Tuning a helical minibinder against an archaeal ArsR-type domain

The starting design is a 94-residue minibinder that lays its second and third helices against an archaeal HTH arsR-type domain-containing protein. All structures and binding changes described here come from computer prediction, not from the lab.

Target: MEEETNLVKFFGDNPFVRILDSLIDNIGEDYSKKEIQELAGISKASLFSHWAKLEGLNLVKVTRVFGKTKLFTLNTKSQLIKDILKFEARMIEETIPKETISVKA

Starting design: MEKVKKSKERIEELAEKIDEYIKEIIELAKKRGGSSNQYIKKAIKRLIMMVIIIEESVESVRGENDEEEYESIEDLLEDLIEMLERIIEKLRNQ

On the binder's second helix, R46 reaches the target's acidic D21, D25 and E88, while A43, L47, M50 and I53 cover a largely nonpolar strip that includes target I27, L85, A89 and I92. The third helix runs along target K82 to I96. Each step mutates the parent sequence, meaning the best design so far. Mutated positions always belong to the binder.

The first step is K42->M, in the second helix, where the lysine hydrogen bonds to the backbone of target E4. Relative to the parent sequence, the mutation strengthens the predicted association. M42 rests against target E3 and T5, and binder M49 and I52 pick up contacts with target D25 and I27. A flexible, uncharged side chain may let the helix settle closer. K42->M is carried forward.

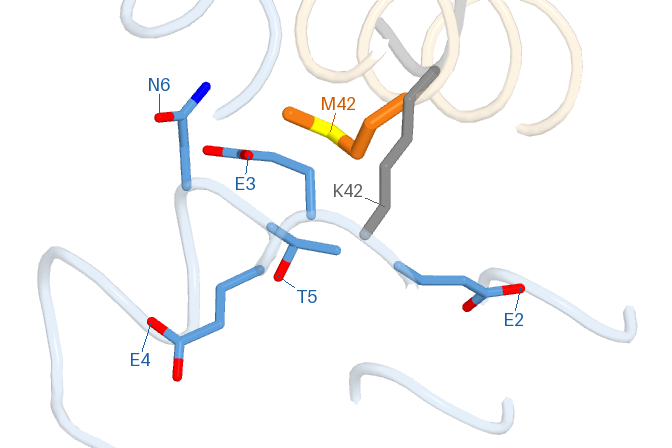
K42->M near target E3, E4 and T5, with the old side chain gray, the new one orange and target residues blue. Dashes in these pictures mark polar contacts in a single prediction; the text follows the consensus of the predictions, so the two can differ.

Next comes R46->N. The arginine lies against target T5, I24 and E88 and forms salt bridges with D21, D25 and E88. Predicted affinity is severely compromised, and no reliable binding pose emerges. Asparagine is short and neutral, so it probably can neither reach nor balance this acidic cluster.

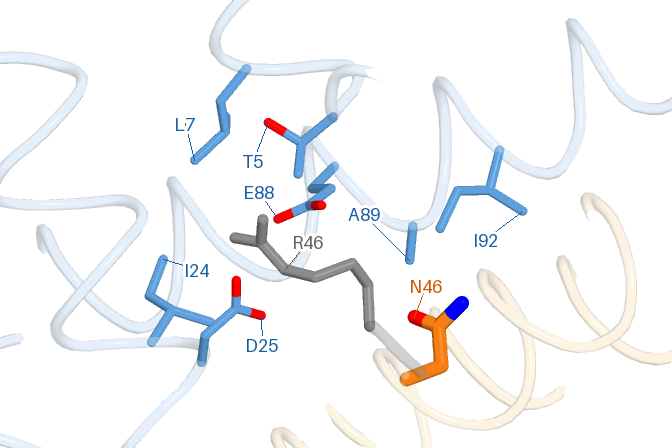
R46->N overlaid on the parent pose, near target I24, D25 and E88.

M42->K + R46->H restores the original lysine in place of the methionine touching target E3 and T5, and puts histidine in the acidic cluster. Modelled engagement wanes sharply, leaving no dependable pose. Since the starting design docks with K42, suspicion falls mainly on histidine, which is shorter than arginine and mostly uncharged at neutral pH.

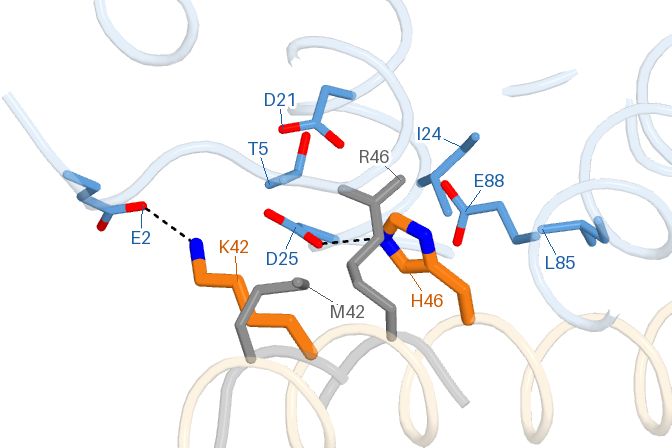
M42->K + R46->H near target T5, D21, D25 and E88.

A43->I + V61->I enlarges two residues of the second helix. A43 sits against target I92, and V61 only grazes target K77. The pair makes predicted binding weaker. I43 reaches both target I92 and I96, I61 finds no lasting partner, and binder I53 loses target I24. Extra bulk may shift the helix, though neither mutation can be blamed individually.

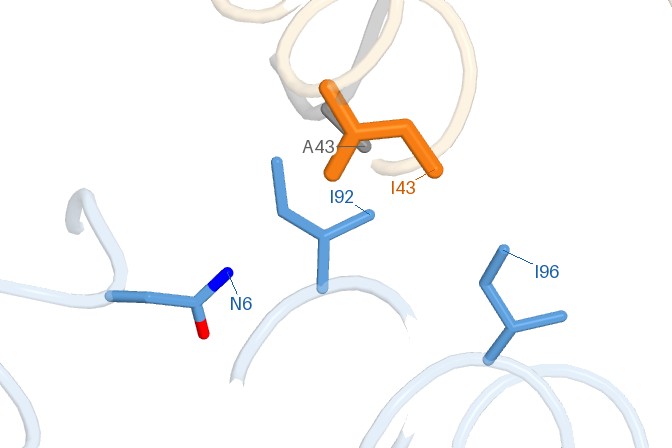
A43->I beside target N6, I92 and I96.

Q38->M changes a second-helix residue that just brushes target M1 and E3. The computed verdict is reduced binding. M38 skims only target M1, and farther away binder S72 loses its hydrogen bond to target K82. The local contacts are too faint to explain the result.

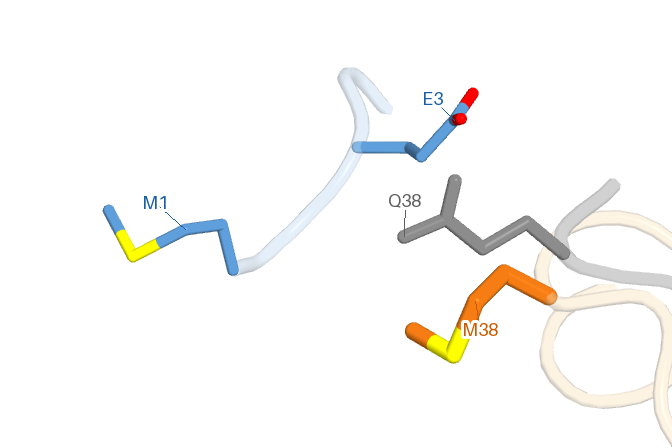
Q38->M near target M1 and E3.

S57->K replaces a second-helix serine that hydrogen bonds to the backbone of target T76. Compared with the parent sequence, the predicted association is far weaker, and the model cannot place the binder with confidence. Lysine likely crowds a close approach while bringing positive charge near target K77 and K82.

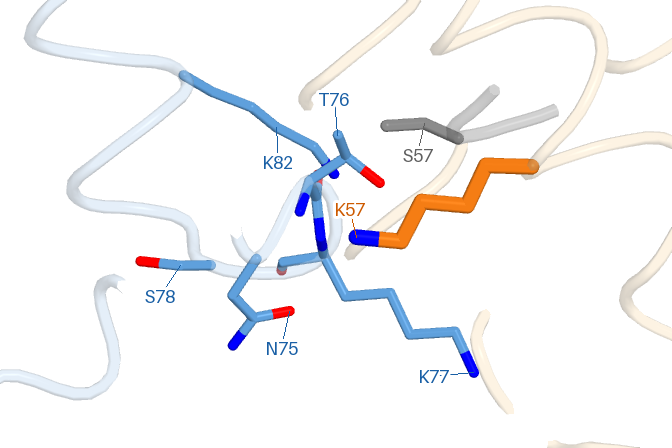
S57->K overlaid on the parent pose, near target T76, K77 and K82.

V51->S + S60->K also alters the second helix. V51 has no consistent target contact, and S60 lightly touches target K77. Expected affinity is badly compromised, with no trustworthy pose. K60 might repel target K77, or S51 might loosen the binder's own core, and this step cannot separate the two.

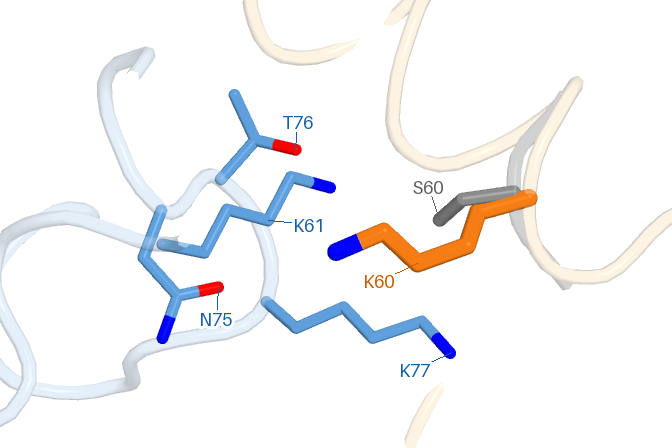
S60->K overlaid on the parent pose, near target N75, T76 and K77.

In E56->A + S72->M, the second-helix glutamate skims target I27, G28 and T76, while the third-helix serine hydrogen bonds to target Q79 and K82. Predicted engagement wanes. A56 and M72 merely graze target T76 and Q79, respectively. Losing the serine's hydrogen bonds is a plausible cause, but the alanine may contribute too.

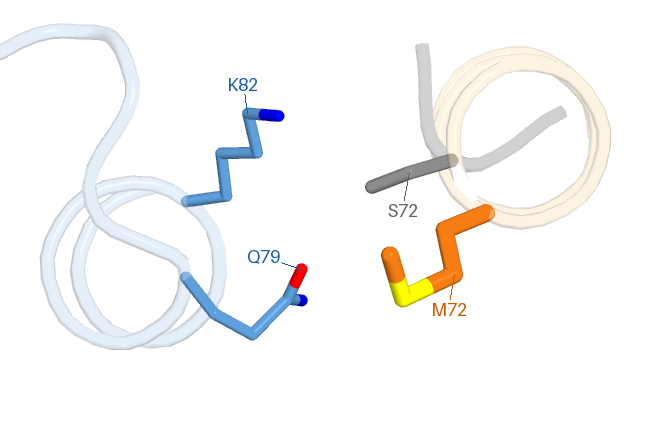
S72->M beside target Q79 and K82.

R46->E reverses the charge of the residue bridging to target D21, D25 and E88. It makes modelled binding much weaker, and no convincing complex forms. A carboxylate among these acids would be expected to turn attraction into repulsion.

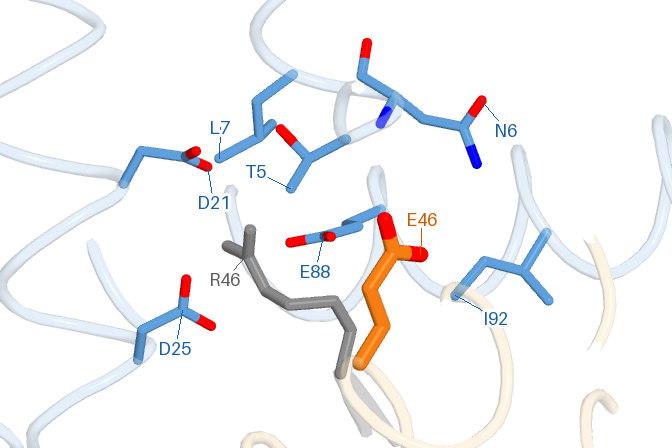
R46->E overlaid on the parent pose, near target D21, D25 and E88.

L80->I swaps isomers in the third helix, at a residue in only marginal contact with target A89. The predicted verdict is greatly reduced binding, without a well-defined pose. So slight a contact does not account for this. Isoleucine branches next to the backbone and may disturb the packing between the binder's helices.

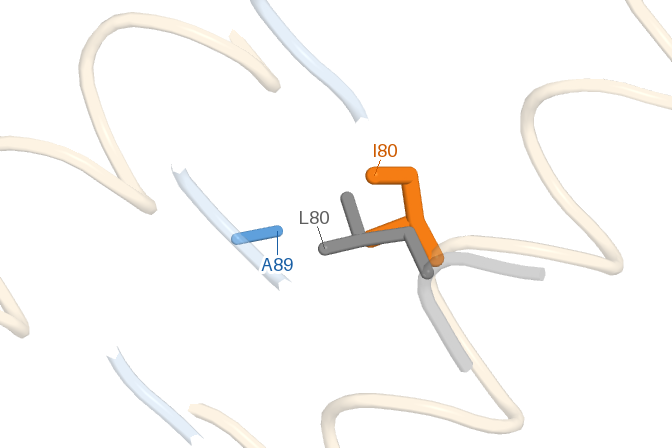
L80->I near target A89.

M83->L changes a third-helix residue lying across target K86, A89 and R90. Relative to the parent sequence, it weakens the computed association. L83 keeps target A89 and gains E93 but leaves K86 and R90, and binder E69 loses its salt bridge to target K82. Methionine's longer, unbranched chain seems to follow this surface better.

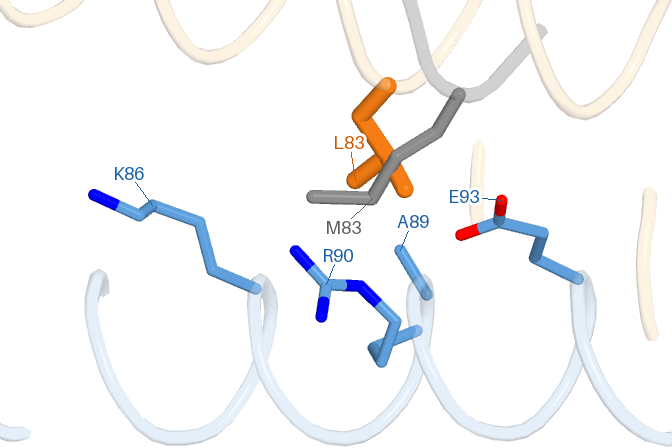
M83->L among target K86, A89, R90 and E93.

R46->L offers a purely hydrophobic replacement for the arginine that contacts target T5 and I24 and pairs with the nearby acids. Predicted affinity is heavily compromised, and the pose becomes uncertain. Together with the asparagine, histidine and glutamate variants, this suggests that the site needs a long, positively charged side chain.

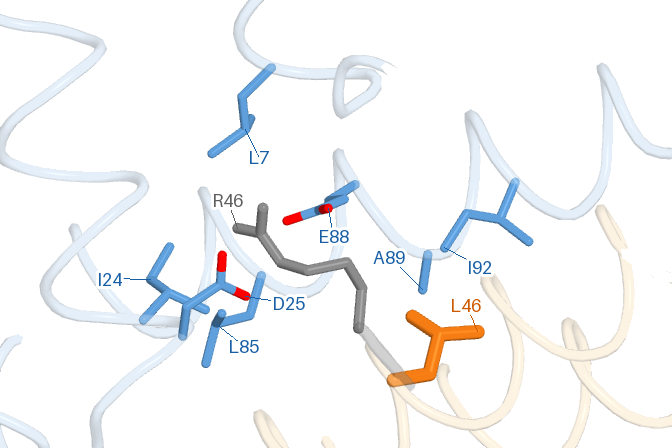
R46->L overlaid on the parent pose, near target I24, D25 and E88.

I53->F puts an aromatic ring on the second helix, where isoleucine touches target I24, I27, L74, T76 and L85. Modelled engagement intensifies greatly. F53 lies against target I27, G28 and T76. The gain presumably reflects fit more than breadth of contact, with the flat ring settling beside a glycine, which has no side chain to obstruct it. I53->F joins the parent sequence.

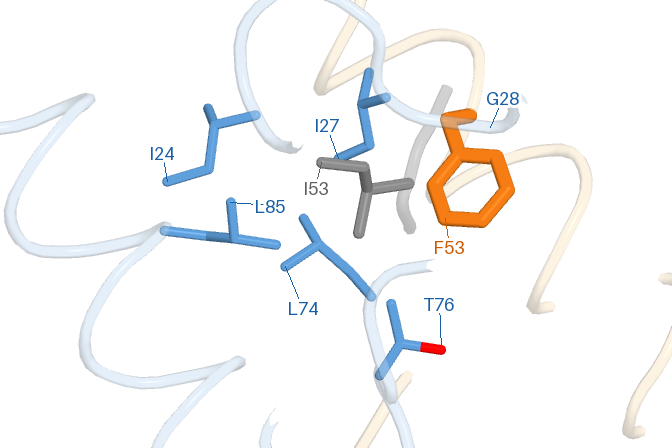
I53->F among target I24, I27, G28, T76 and L85.

R46->K exchanges one basic residue for another, where arginine still bridges to target D21, D25 and E88. It makes predicted binding about the same. K46 keeps the salt bridges to target D25 and E88, gives up D21, hydrogen bonds to the backbone of T5 and touches I92. Reach and positive charge therefore appear to matter more than arginine's particular head group. With no clear gain, R46 stays.

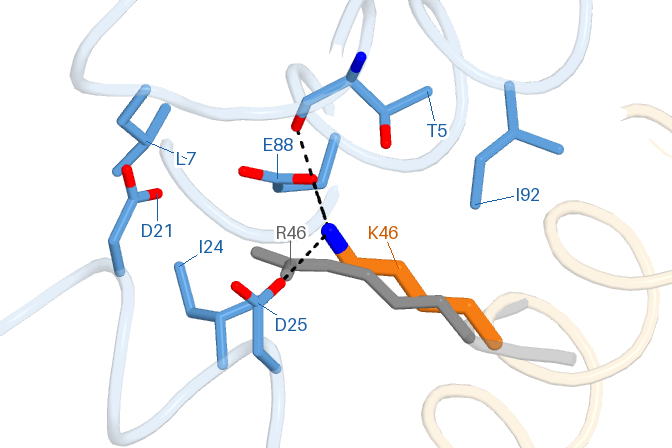
R46->K among target T5, D21, D25, E88 and I92.

M49->K + D75->S changes a second-helix methionine that now only brushes target I27 and a third-helix aspartate with no regular target contact. The computed verdict is improved binding. K49 lies along target D25 and I27, S75 stays clear of the target, and binder R46 gives up its salt bridge to target D25. Lysine's long stem and positive tip plausibly suit this mixed nonpolar and acidic patch, but removing the aspartate's charge could also help. Both mutations are carried forward.

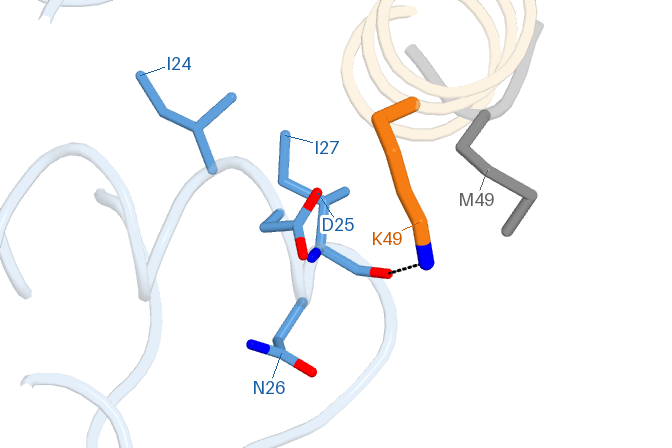
M49->K near target I24, D25, N26 and I27.

I40->E introduces an acid on the second helix, where isoleucine grazes target I96 and T100. Against the parent sequence, the predicted association weakens. E40 only skims target T95, I96 and P97, and binder Y39 loses its hydrogen bond to target T95. A charge with no partner is probably unwelcome beside this largely nonpolar stretch.

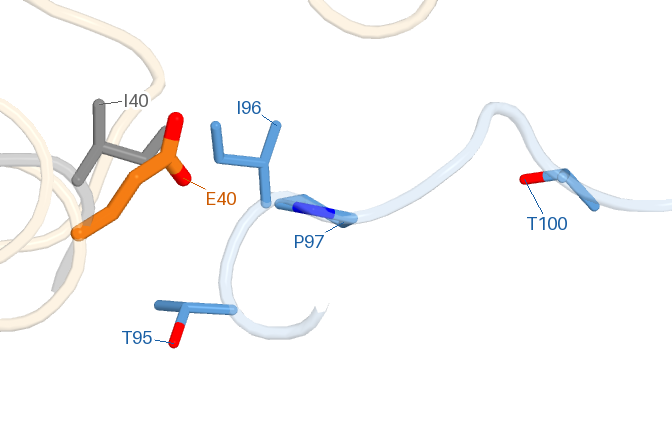
I40->E near target T95, I96, P97 and T100.

R32->K + Y39->E spans the first and second helices. R32 hydrogen bonds to target T100, while Y39 hydrogen bonds to target N6 and T95 and rests on T95 and I96. Expected affinity is compromised. K32 holds no stable contact, and E39 ends up close to the like-charged target E3. Either change could be responsible.

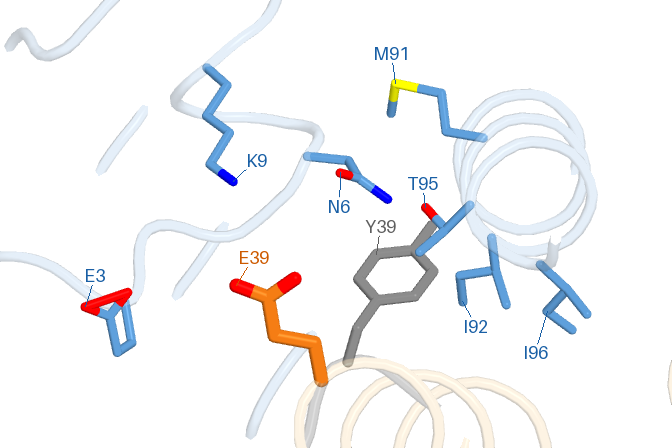
Y39->E near target E3, N6, T95 and I96.

Y39->N alters that tyrosine alone, replacing the ring that spans target N6, T95 and I96 with a small amide. Predicted engagement wanes. N39 makes only a glancing contact with target E3. Since a neutral replacement also fares worse, repulsion need not be the explanation for the previous step. The tyrosine's reach and packing surface seem valuable in themselves.

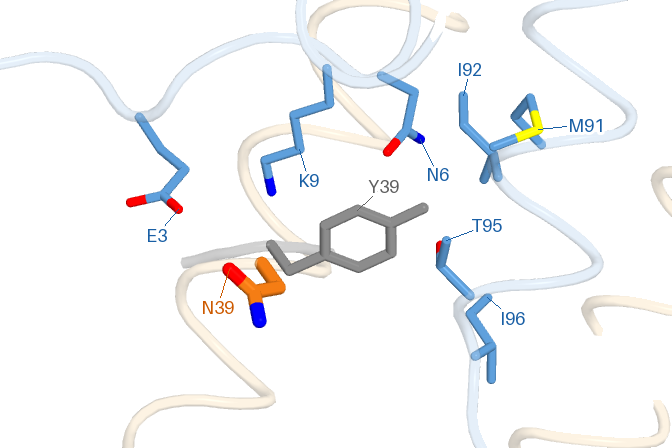
Y39->N near target E3, N6, T95 and I96.

K45->R keeps the charge of a second-helix lysine that forms a salt bridge with target D25. It makes modelled binding weaker. R45 finds no persistent partner, and binder K49 loses its contact with target D25 while R46 regains its bridge there. The bulkier arginine may fit poorly among the basic side chains gathered around this aspartate.

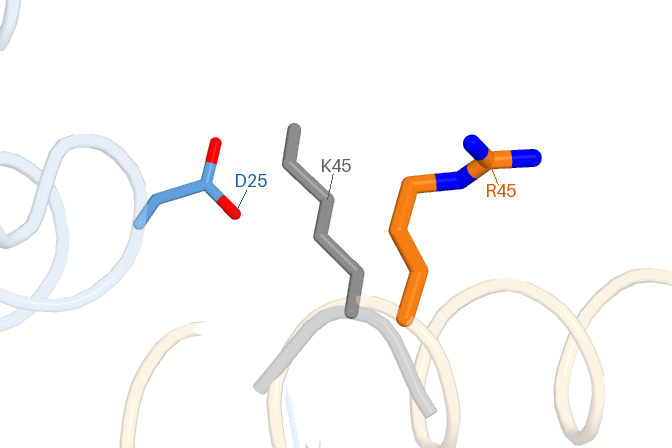
K45->R near target D25.

The best design overall carries K42->M + M49->K + I53->F + D75->S. It is predicted to bind far better than the starting design, with a confidently modelled interface.

Final design: MEKVKKSKERIEELAEKIDEYIKEIIELAKKRGGSSNQYIKMAIKRLIKMVIFIEESVESVRGENDEEEYESIESLLEDLIEMLERIIEKLRNQ

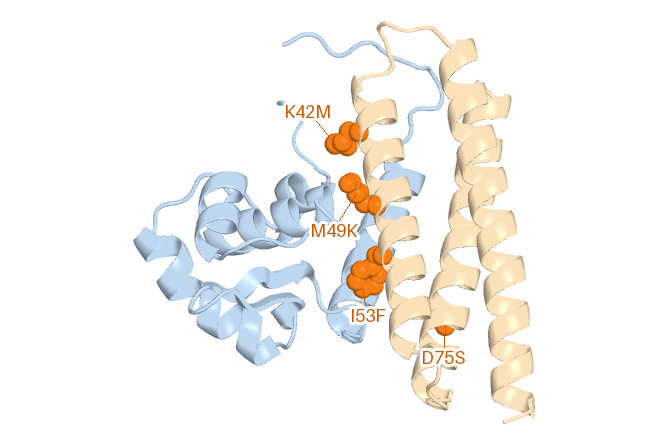
The final complex, with the target pale blue, the binder pale orange and side chains that differ from the start as orange spheres.

The predictions favor a long, positively charged side chain at binder position 46, either arginine or lysine, facing the target's D21, D25 and E88. Neutral or acidic replacements there are the clearest thing to avoid. Nearby, they prefer lysine to arginine at 45 and methionine to lysine at 42, and lysine at 49 is favored in combination with serine at 75. The largest predicted gain comes from phenylalanine at 53, which in the final design sits among target I27, N75, T76, I81 and L85.

Around these positions, the models favor tyrosine at 39 to span target N6, T95 and I96, a small serine at 57 against target T76, and methionine at 83 across target K86, A89 and R90. They disfavor lysine at 57, glutamate at 40 and methionine at 38, and paired mutations give weaker grounds for keeping A43, S60 and S72. They also favor leaving L80 alone, a reminder that a residue can matter greatly while hardly meeting the target.